# Side-chain swaps in a minibinder against a DUF424 family protein

The target is a DUF424 family protein from a Thermoplasmata archaeon.

Target sequence: MAAADGIVMRVHRVRAEIVVAACDAELVGRELPIGPGHATKVSPQFYGERQVSLEEFLWALEQATSANLLGPRVLRAAEEAGYVGAGGSGTLGGVPHAMIFSMSH

Starting binder sequence: SRRRRRRVFPFSRSTVEKIMISVHIILSIEDFSDELLEEILELQVKILEIIREAFRKGGKEDPEAVEEKILKIVKEFKEEVLGR

Structure prediction before any mutation:
């Protein structure tokens, strides 16, 4: 049995667009500080509740027209596979975060 | 070859962080709903449309000008949602 890869993911379809939301599994439902007096809950409605393999995650990223990635595990995976460059990431409450928007059709 | 996959818009770090914070403020609303989720997804599609229109026009638009347009739409969306 393969070890759990620790990724949750939900694929959102809006007309012709495919929006992949994925995060490290341990973040779902946690609160992250996002400013003085503000916190976000890492939303299972957006990022998903179903754990997926690294292979499934990367395949979904290949299909995605945009993506919202949260956590060091998902970011490292996306960076190593070439989906995230130096200018495509930042942090949310100290947690690595990336957004990907495809320019091609 | 997989190396010829889709090109992605090269956001500045500060722009990515502003968009991320704005989206997550909305995601943290106490009465979050499927309707609001759909609105967040529509925002991301609007961002895609702005990027692709700029790229369609010869791909020579100043990335900073494209980022300014996007940040304006994100701010307006956030204000509209929070003003409800």
């Amino acid at each position: 049995m393969a070890a759990a890869d620790g990724i949750v993911m939900r694929v959102h379809r809006v007309r012709a667009e495919i929006v992949v939301a994925a995060c490290d599994a341990e973040l779902v439902g946690r609160e992250l500080p996002i400013g003085p007096g503000h916190a976000t809950k890492v939303s299972p409605q957006f990022y998903g509740e179903r754990q997926v393999s690294l292979e499934e995650f990367l395949w979904a990223l290949e299909q995605a027209t945009s993506a919202n990635l949260l956590g060091p595990r998902v970011l490292r995976a996306a960076e190593e596979a070439g989906y995230v460059g130096a200018g495509g990431s930042g942090t949310l409450g100290g947690v690595p975060h990336a957004m990907i928007f495809s320019m091609s059709h | 070859s997989r190396r010829r996959r889709r090109r992605v818009f090269p956001f500045s770090r500060s722009t990515v962080e502003k968009i991320m914070i704005s989206v997550h403020i909305i995601l943290s609303i106490e009465d979050f709903s499927d309707e609001l989720l759909e609105e967040i997804l529509e925002l991301q599609v609007k961002i895609l449309e702005i990027i692709r229109e700029a790229f369609r026009k010869g791909g020579k638009e100043d990335p900073e000008a494209v980022e300014e347009k996007i940040l304006k739409i994100v701010k307006e969306f956030k204000e509209e949602v929070l003003g409800r």

All structures and outcomes here are a model's predictions, with nothing measured in a laboratory.

## The first helix

Round 1 makes the swap I21K in the starting binder, the initial baseline, and the model rates binding far less likely. Binder I21 grazes target I34 and L92, while lysine brushes only I34, and the binder's N-terminal loop loses backbone hydrogen bonds to target F101 and M103. A charge may suit this nonpolar spot poorly.

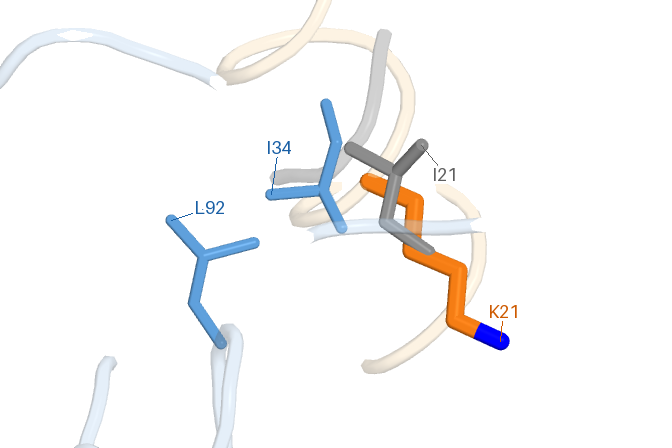
I21K beside target I34 and L92, with the old side chain in gray, the new one in orange and target residues in blue. The close-ups each come from a single predicted structure, whose polar contacts are dashed; the description keeps to bonds found in a majority of the models.

Round 2 tries L27F, which leaves the design far less likely to bind, by the model. The leucine rests against target F46, and a rigid ring may be too bulky there. The variant cannot be placed reliably, so its contacts offer no explanation.

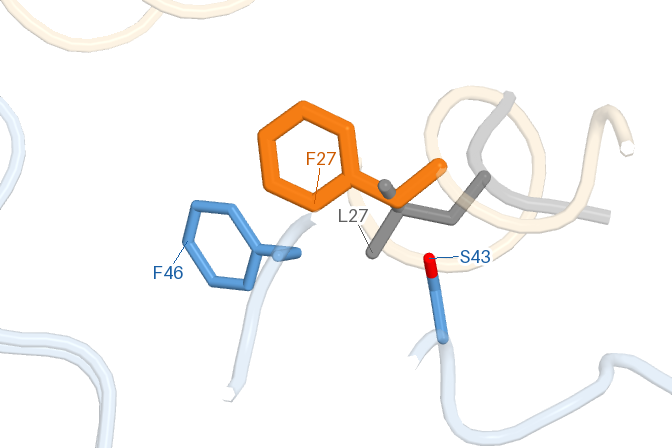
L27F with target S43 and F46.

## The N-terminal loop and its neighbors

In round 3, R6K+R13M makes predicted binding far less likely. Lysine still hydrogen-bonds to the target backbone, at E62 and A64 rather than L61 and A64. Methionine, in the first helix, cannot replace arginine's bond to the backbone of target S89, and the loop's backbone bonds to target F101 and M103 disappear. Neither swap can be blamed alone.

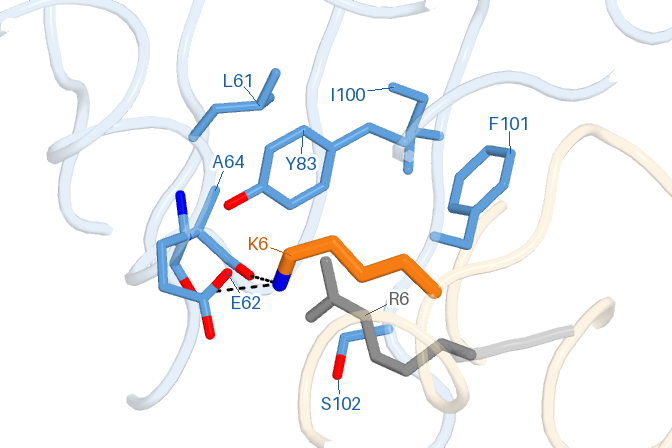
R6K near target L61, E62, A64 and Y83, with the old binder overlaid on the new pose.

Round 4 tests V8R, and binding is far less likely in the model. Valine lies against target I100 and F101, whereas arginine only skims target Y83, F101 and M103. Neighboring binder F9 loses its backbone bond to target F101, suggesting that, in this version of the loop, valine helps hold the chains together.

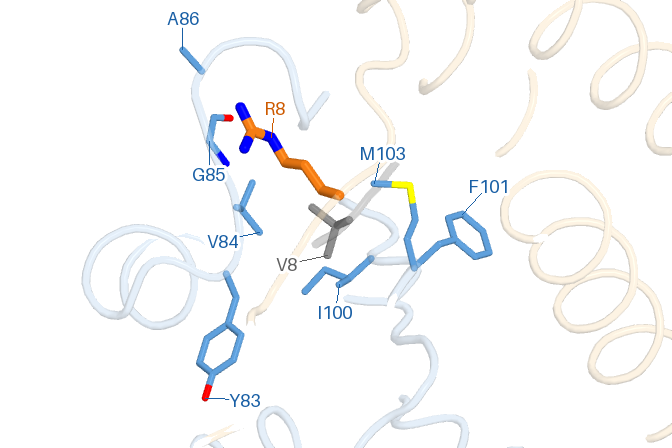
V8R among target Y83, I100, F101 and M103.

## Across the two helices

Round 5 pairs V16M+S28I in the first helix, giving a design the model finds far less likely to bind. Methionine gives up valine's contact with target S89 and finds no stable partner, while isoleucine meets target T40 as serine does. Binder E17 and I19 also lose contacts with target G90, T91 and M99, so the pair may unseat this stretch of helix.

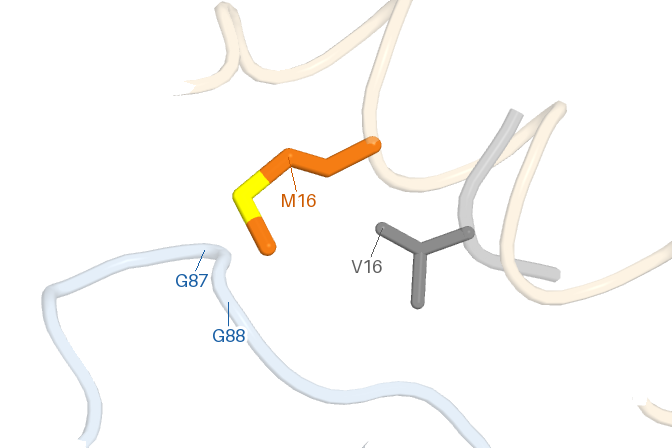
V16M near target G87 and G88, with the old binder overlaid on the new pose.

With L37W+R52T in round 6, the design is far less likely to bind, by the model. In the baseline's second helix, L37 contacts target H12 and F46, and R52 forms a salt bridge with target E17 while also reaching target S102 and M103. The variant has no dependable pose, so crowding by tryptophan and loss of the charge pair are only possible explanations.

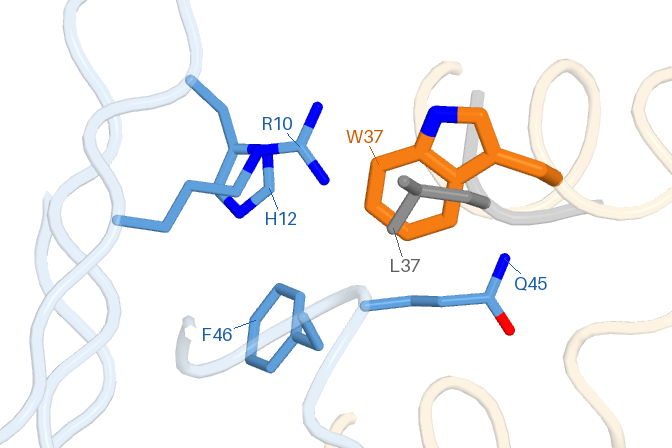
L37W near target R10, H12, Q45 and F46, with the variant overlaid on the earlier pose.

## The N-terminus and the contact with target I34

Round 7 introduces R4I+I25E, and the model rates binding more likely. Neither residue at binder position 4 holds a lasting contact, and glutamate in the first helix lies against target I34 as isoleucine does. Elsewhere, binder F11 gains a backbone bond to target G88 and joins binder V16 against target M99, although hydrogen bonds to target S89 and T40 are lost. The local contacts do not explain the gain or show which swap supplies it. Both enter the baseline.

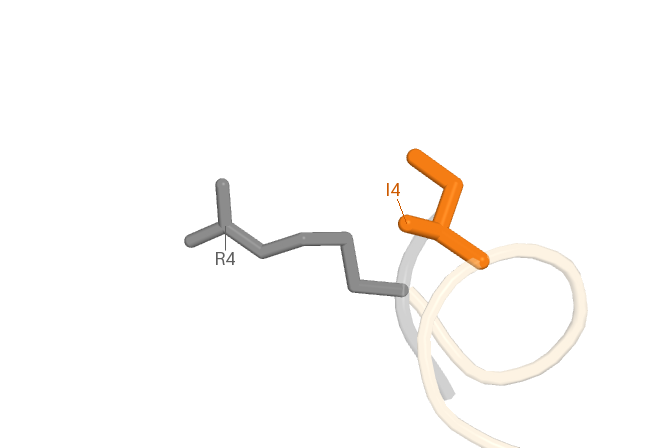
R4I, with no target residue close enough to draw.

Round 8, R2N+R6N, leaves the design about as likely to bind in the model. Binder position 2 stays at the fringe, and position 6 loses its bonds to the backbone of target E62 and A64. Binder I4 settles against target A64, T65 and Y83, which may compensate. The baseline is unchanged.

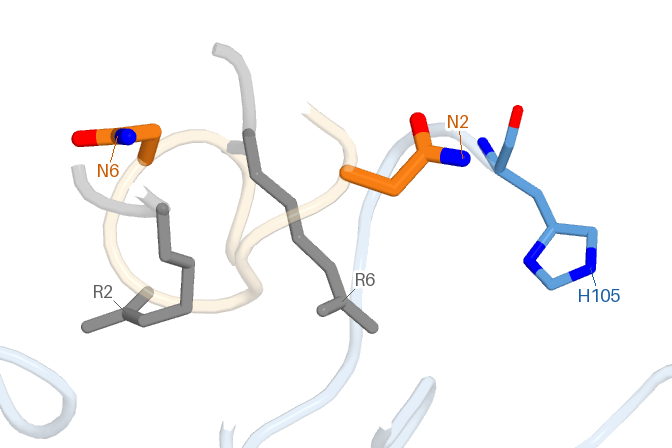
R2N+R6N with target H105, the old binder overlaid on the new pose.

## The second helix

In round 9, E42L+R52F makes binding far less likely, by the model. Salt bridges to target R15 and E17 give way to leucine against target V14 and R15 and phenylalanine against target F101 and M103. The binder shifts and its N-terminal loop loses hydrogen bonds. Nonpolar contact appears to be a poor substitute for the two charge pairs.

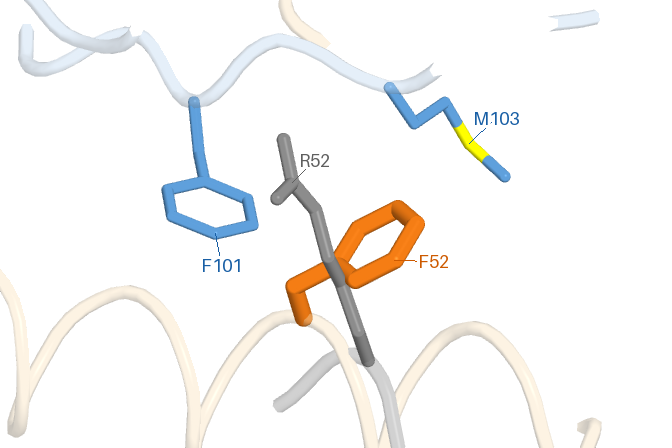
R52F with target F101 and M103, the old binder overlaid on the new pose.

Round 10 tries L41V, and predicted binding becomes less likely. Valine keeps leucine's partners, target H12, V14 and V19, but binder F11 and E17 lose contacts across the interface. The shorter, beta-branched side chain may fill this patch less well and alter how the helices sit.

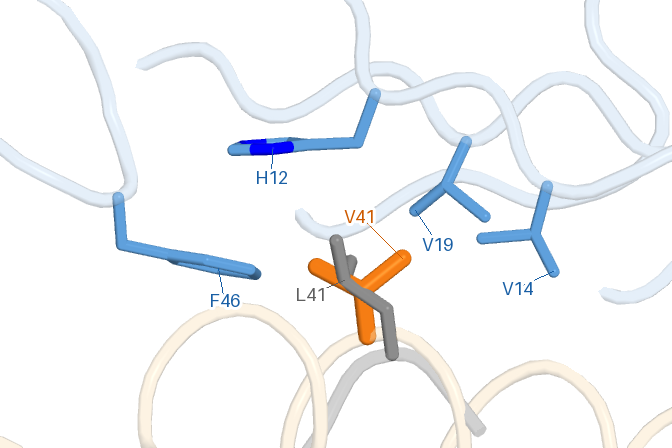
L41V with target H12, V14, V19 and F46.

## From the N-terminus to the helical face

After R3H in round 11, the modelled likelihood of binding is essentially unchanged. Arginine only brushes target A81 and G82, and histidine only G82, so this loop position probably contributes little. The swap is not kept.

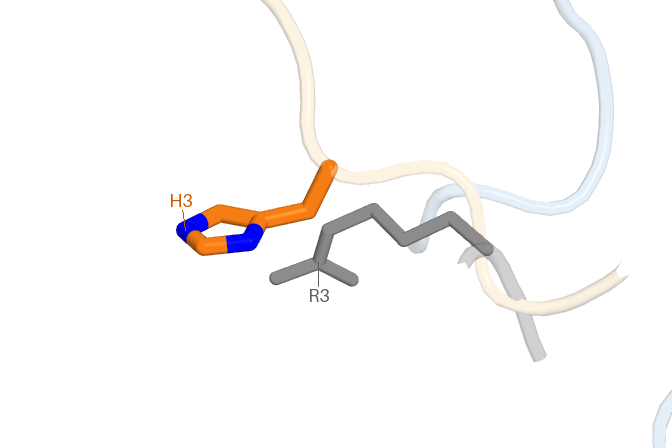
R3H, with the old binder overlaid on the new pose and no target residue near enough to draw.

Round 12 places Q44R in the second helix, and the model finds binding far less likely. Glutamine sits against target V19 and F101 and hydrogen-bonds to target S66 and N68. Arginine keeps those bonds and adds one to the backbone of target A67, but leaves F101, and the binder shifts at the cost of loop hydrogen bonds. The site may not accommodate a long, charged side chain.

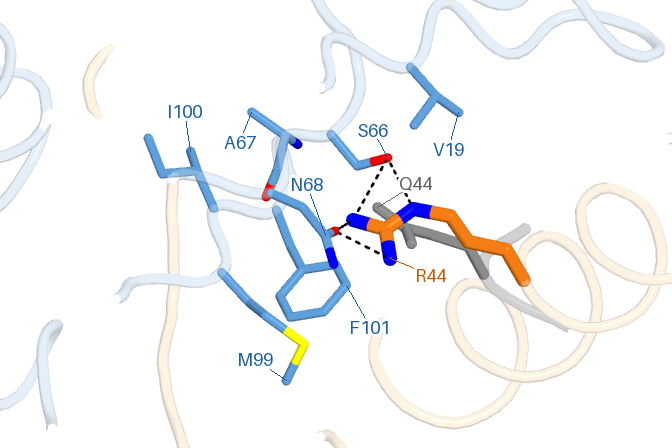
Q44R among target V19, S66, A67, N68 and F101.

E25D, in round 13, yields a design far less likely to bind, by the model. Aspartate keeps the charge but trades contact with target I34 for a glancing touch on target T40. The pose moves, and backbone bonds to target F101 and M103 break. Since isoleucine and glutamate both reach I34, nonpolar reach may matter here, as may aspartate's weaker tendency to form helices.

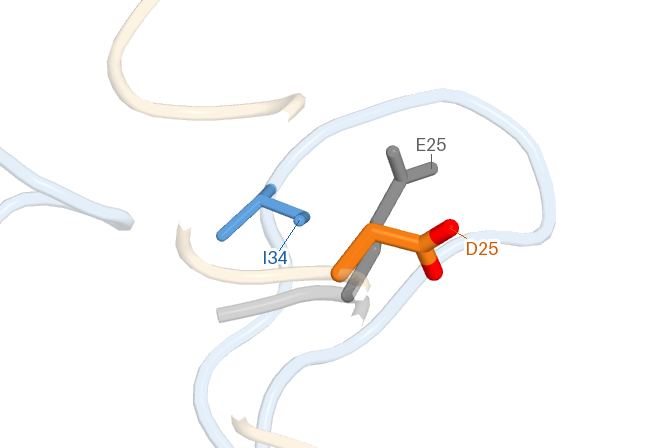
E25D beside target I34.

Round 14 combines R6S+E17H, which the model rates less likely to bind. Serine drops the loop's bonds to target E62 and A64, and histidine in the first helix loses glutamate's bonds to the backbone and side chain of target T91. Round 8 tolerates losing binder R6, which casts suspicion on E17H without isolating it.

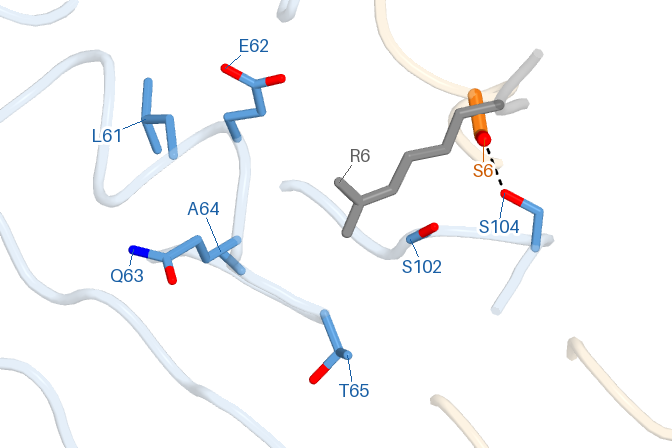
R6S near target L61, E62, A64 and T65.

## The second helix beside target R15 and S66

Round 15 tests E42F, and the design is less likely to bind, by the model. The ring lies against target V14 and R15, but the salt bridge to R15 is gone, and binder Q44 loses its bonds to target S66 and N68. As in round 9, an acid seems the better partner for this arginine.

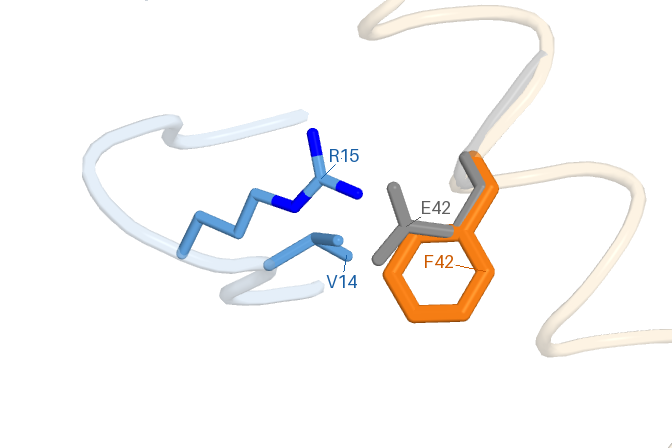
E42F with target V14 and R15.

Round 16 tests Q44N, and predicted binding becomes more likely. Asparagine retains contact with target V19 and F101 and the bond to target S66, though not the one to target N68. Binder V45 moves from target E17 to R15, and binder L48 from target T65 to S66. The shorter amide may let the helix seat better despite the lost bond. Q44N joins the baseline.

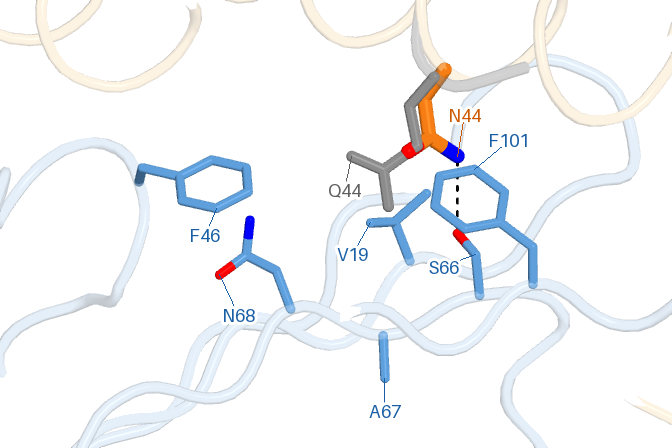
Q44N among target V19, S66, N68 and F101.

## Around target M99, I100 and F101

With V8R+P10F in round 17, the model sees binding as about equally likely. Arginine leaves target F101 but keeps I100, adds Y83 and bonds to the backbone of G82. Phenylalanine lies on target G87 and G88, which proline only grazes. Either P10F or the changed baseline may offset the cost that V8R carries in round 4. Neither swap is kept.

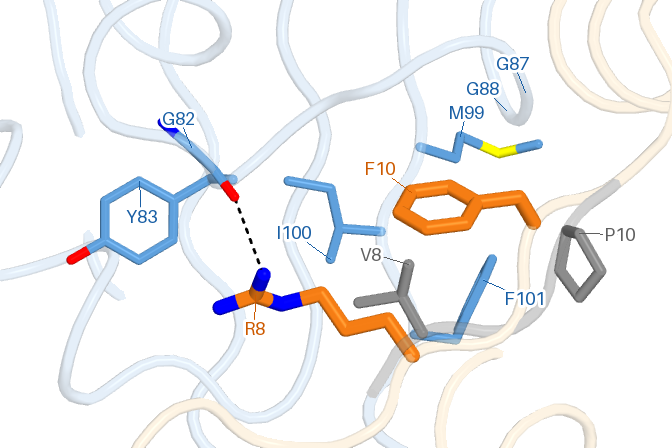
V8R+P10F with target G82, Y83, G87, G88 and I100.

Round 18 applies V8I+N44Q, making binding far less likely, by the model. Isoleucine keeps target I100 but exchanges target F101 for Y83. Glutamine has the same partners as asparagine, yet binder V45 and L48 lose target R15 and S66, respectively. Round 16 suggests that the return to glutamine contributes, while the share of V8I is uncertain.

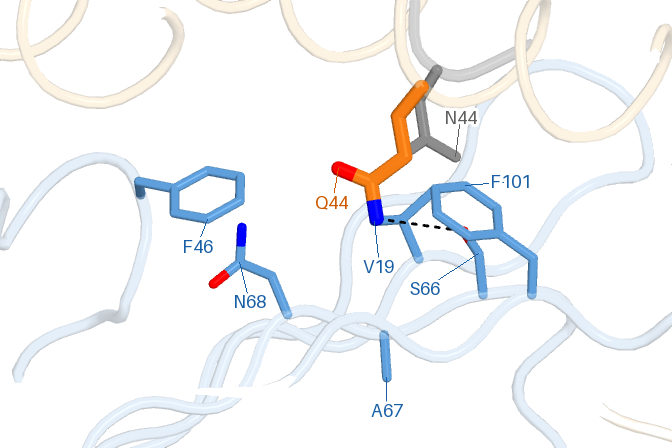
N44Q among target V19, S66, N68 and F101.

In round 19, V16F+I19F gives a design the model considers far less likely to bind. Both first-helix positions keep target M99; position 16 exchanges target G88 and S89 for G90, and position 19 adds target F101. Binder F11 loses target M99 and its backbone bond to G88, so the new rings may crowd it out.

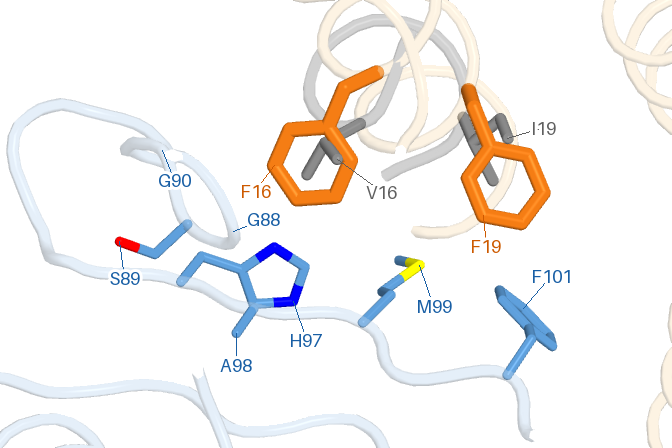
V16F+I19F with target G88, S89, G90, M99 and F101.

## The whole interface

The best design carries R4I+I25E+Q44N, from rounds 7 and 16. By the model, it is far more likely to bind than the starting binder, and its interface is predicted with confidence.

Final binder sequence: SRRIRRRVFPFSRSTVEKIMISVHEILSIEDFSDELLEEILELNVKILEIIREAFRKGGKEDPEAVEEKILKIVKEFKEEVLGR

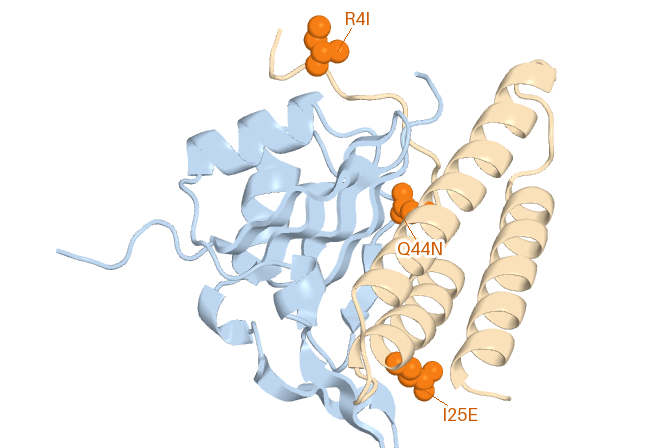
The final complex, with the target in pale blue, the binder in pale orange and the side chains changed by R4I+I25E+Q44N as orange spheres.

The predictions favor a binder whose loop pairs backbone to backbone with the target, through binder R7, F9 and F11 against target M103, F101 and G88. Many unfavorable swaps disturb this pairing, even from a distance. Nonpolar side chains cover target M99, F101 and M103: binder F9 and F11 in the loop, V16, I19 and M20 in the first helix, and I47, L48, I51 and F55 in the second.

Around this core, the predictions favor leucine at binder positions 27 and 41, isoleucine over lysine at 21, enough length at 25 to reach target I34, and a short amide at 44 facing target S66. The best design also pairs binder E42 and E49 with target R15, binder R52 with target E17, and binder E17 with target T91, though of these only position 42 is tested alone. Binder positions 2 to 4 appear tolerant. The predictions argue against adding bulky rings to the first helix's contact face, placing positive charges at binder position 21 or 44, and trading salt bridges for nonpolar contact.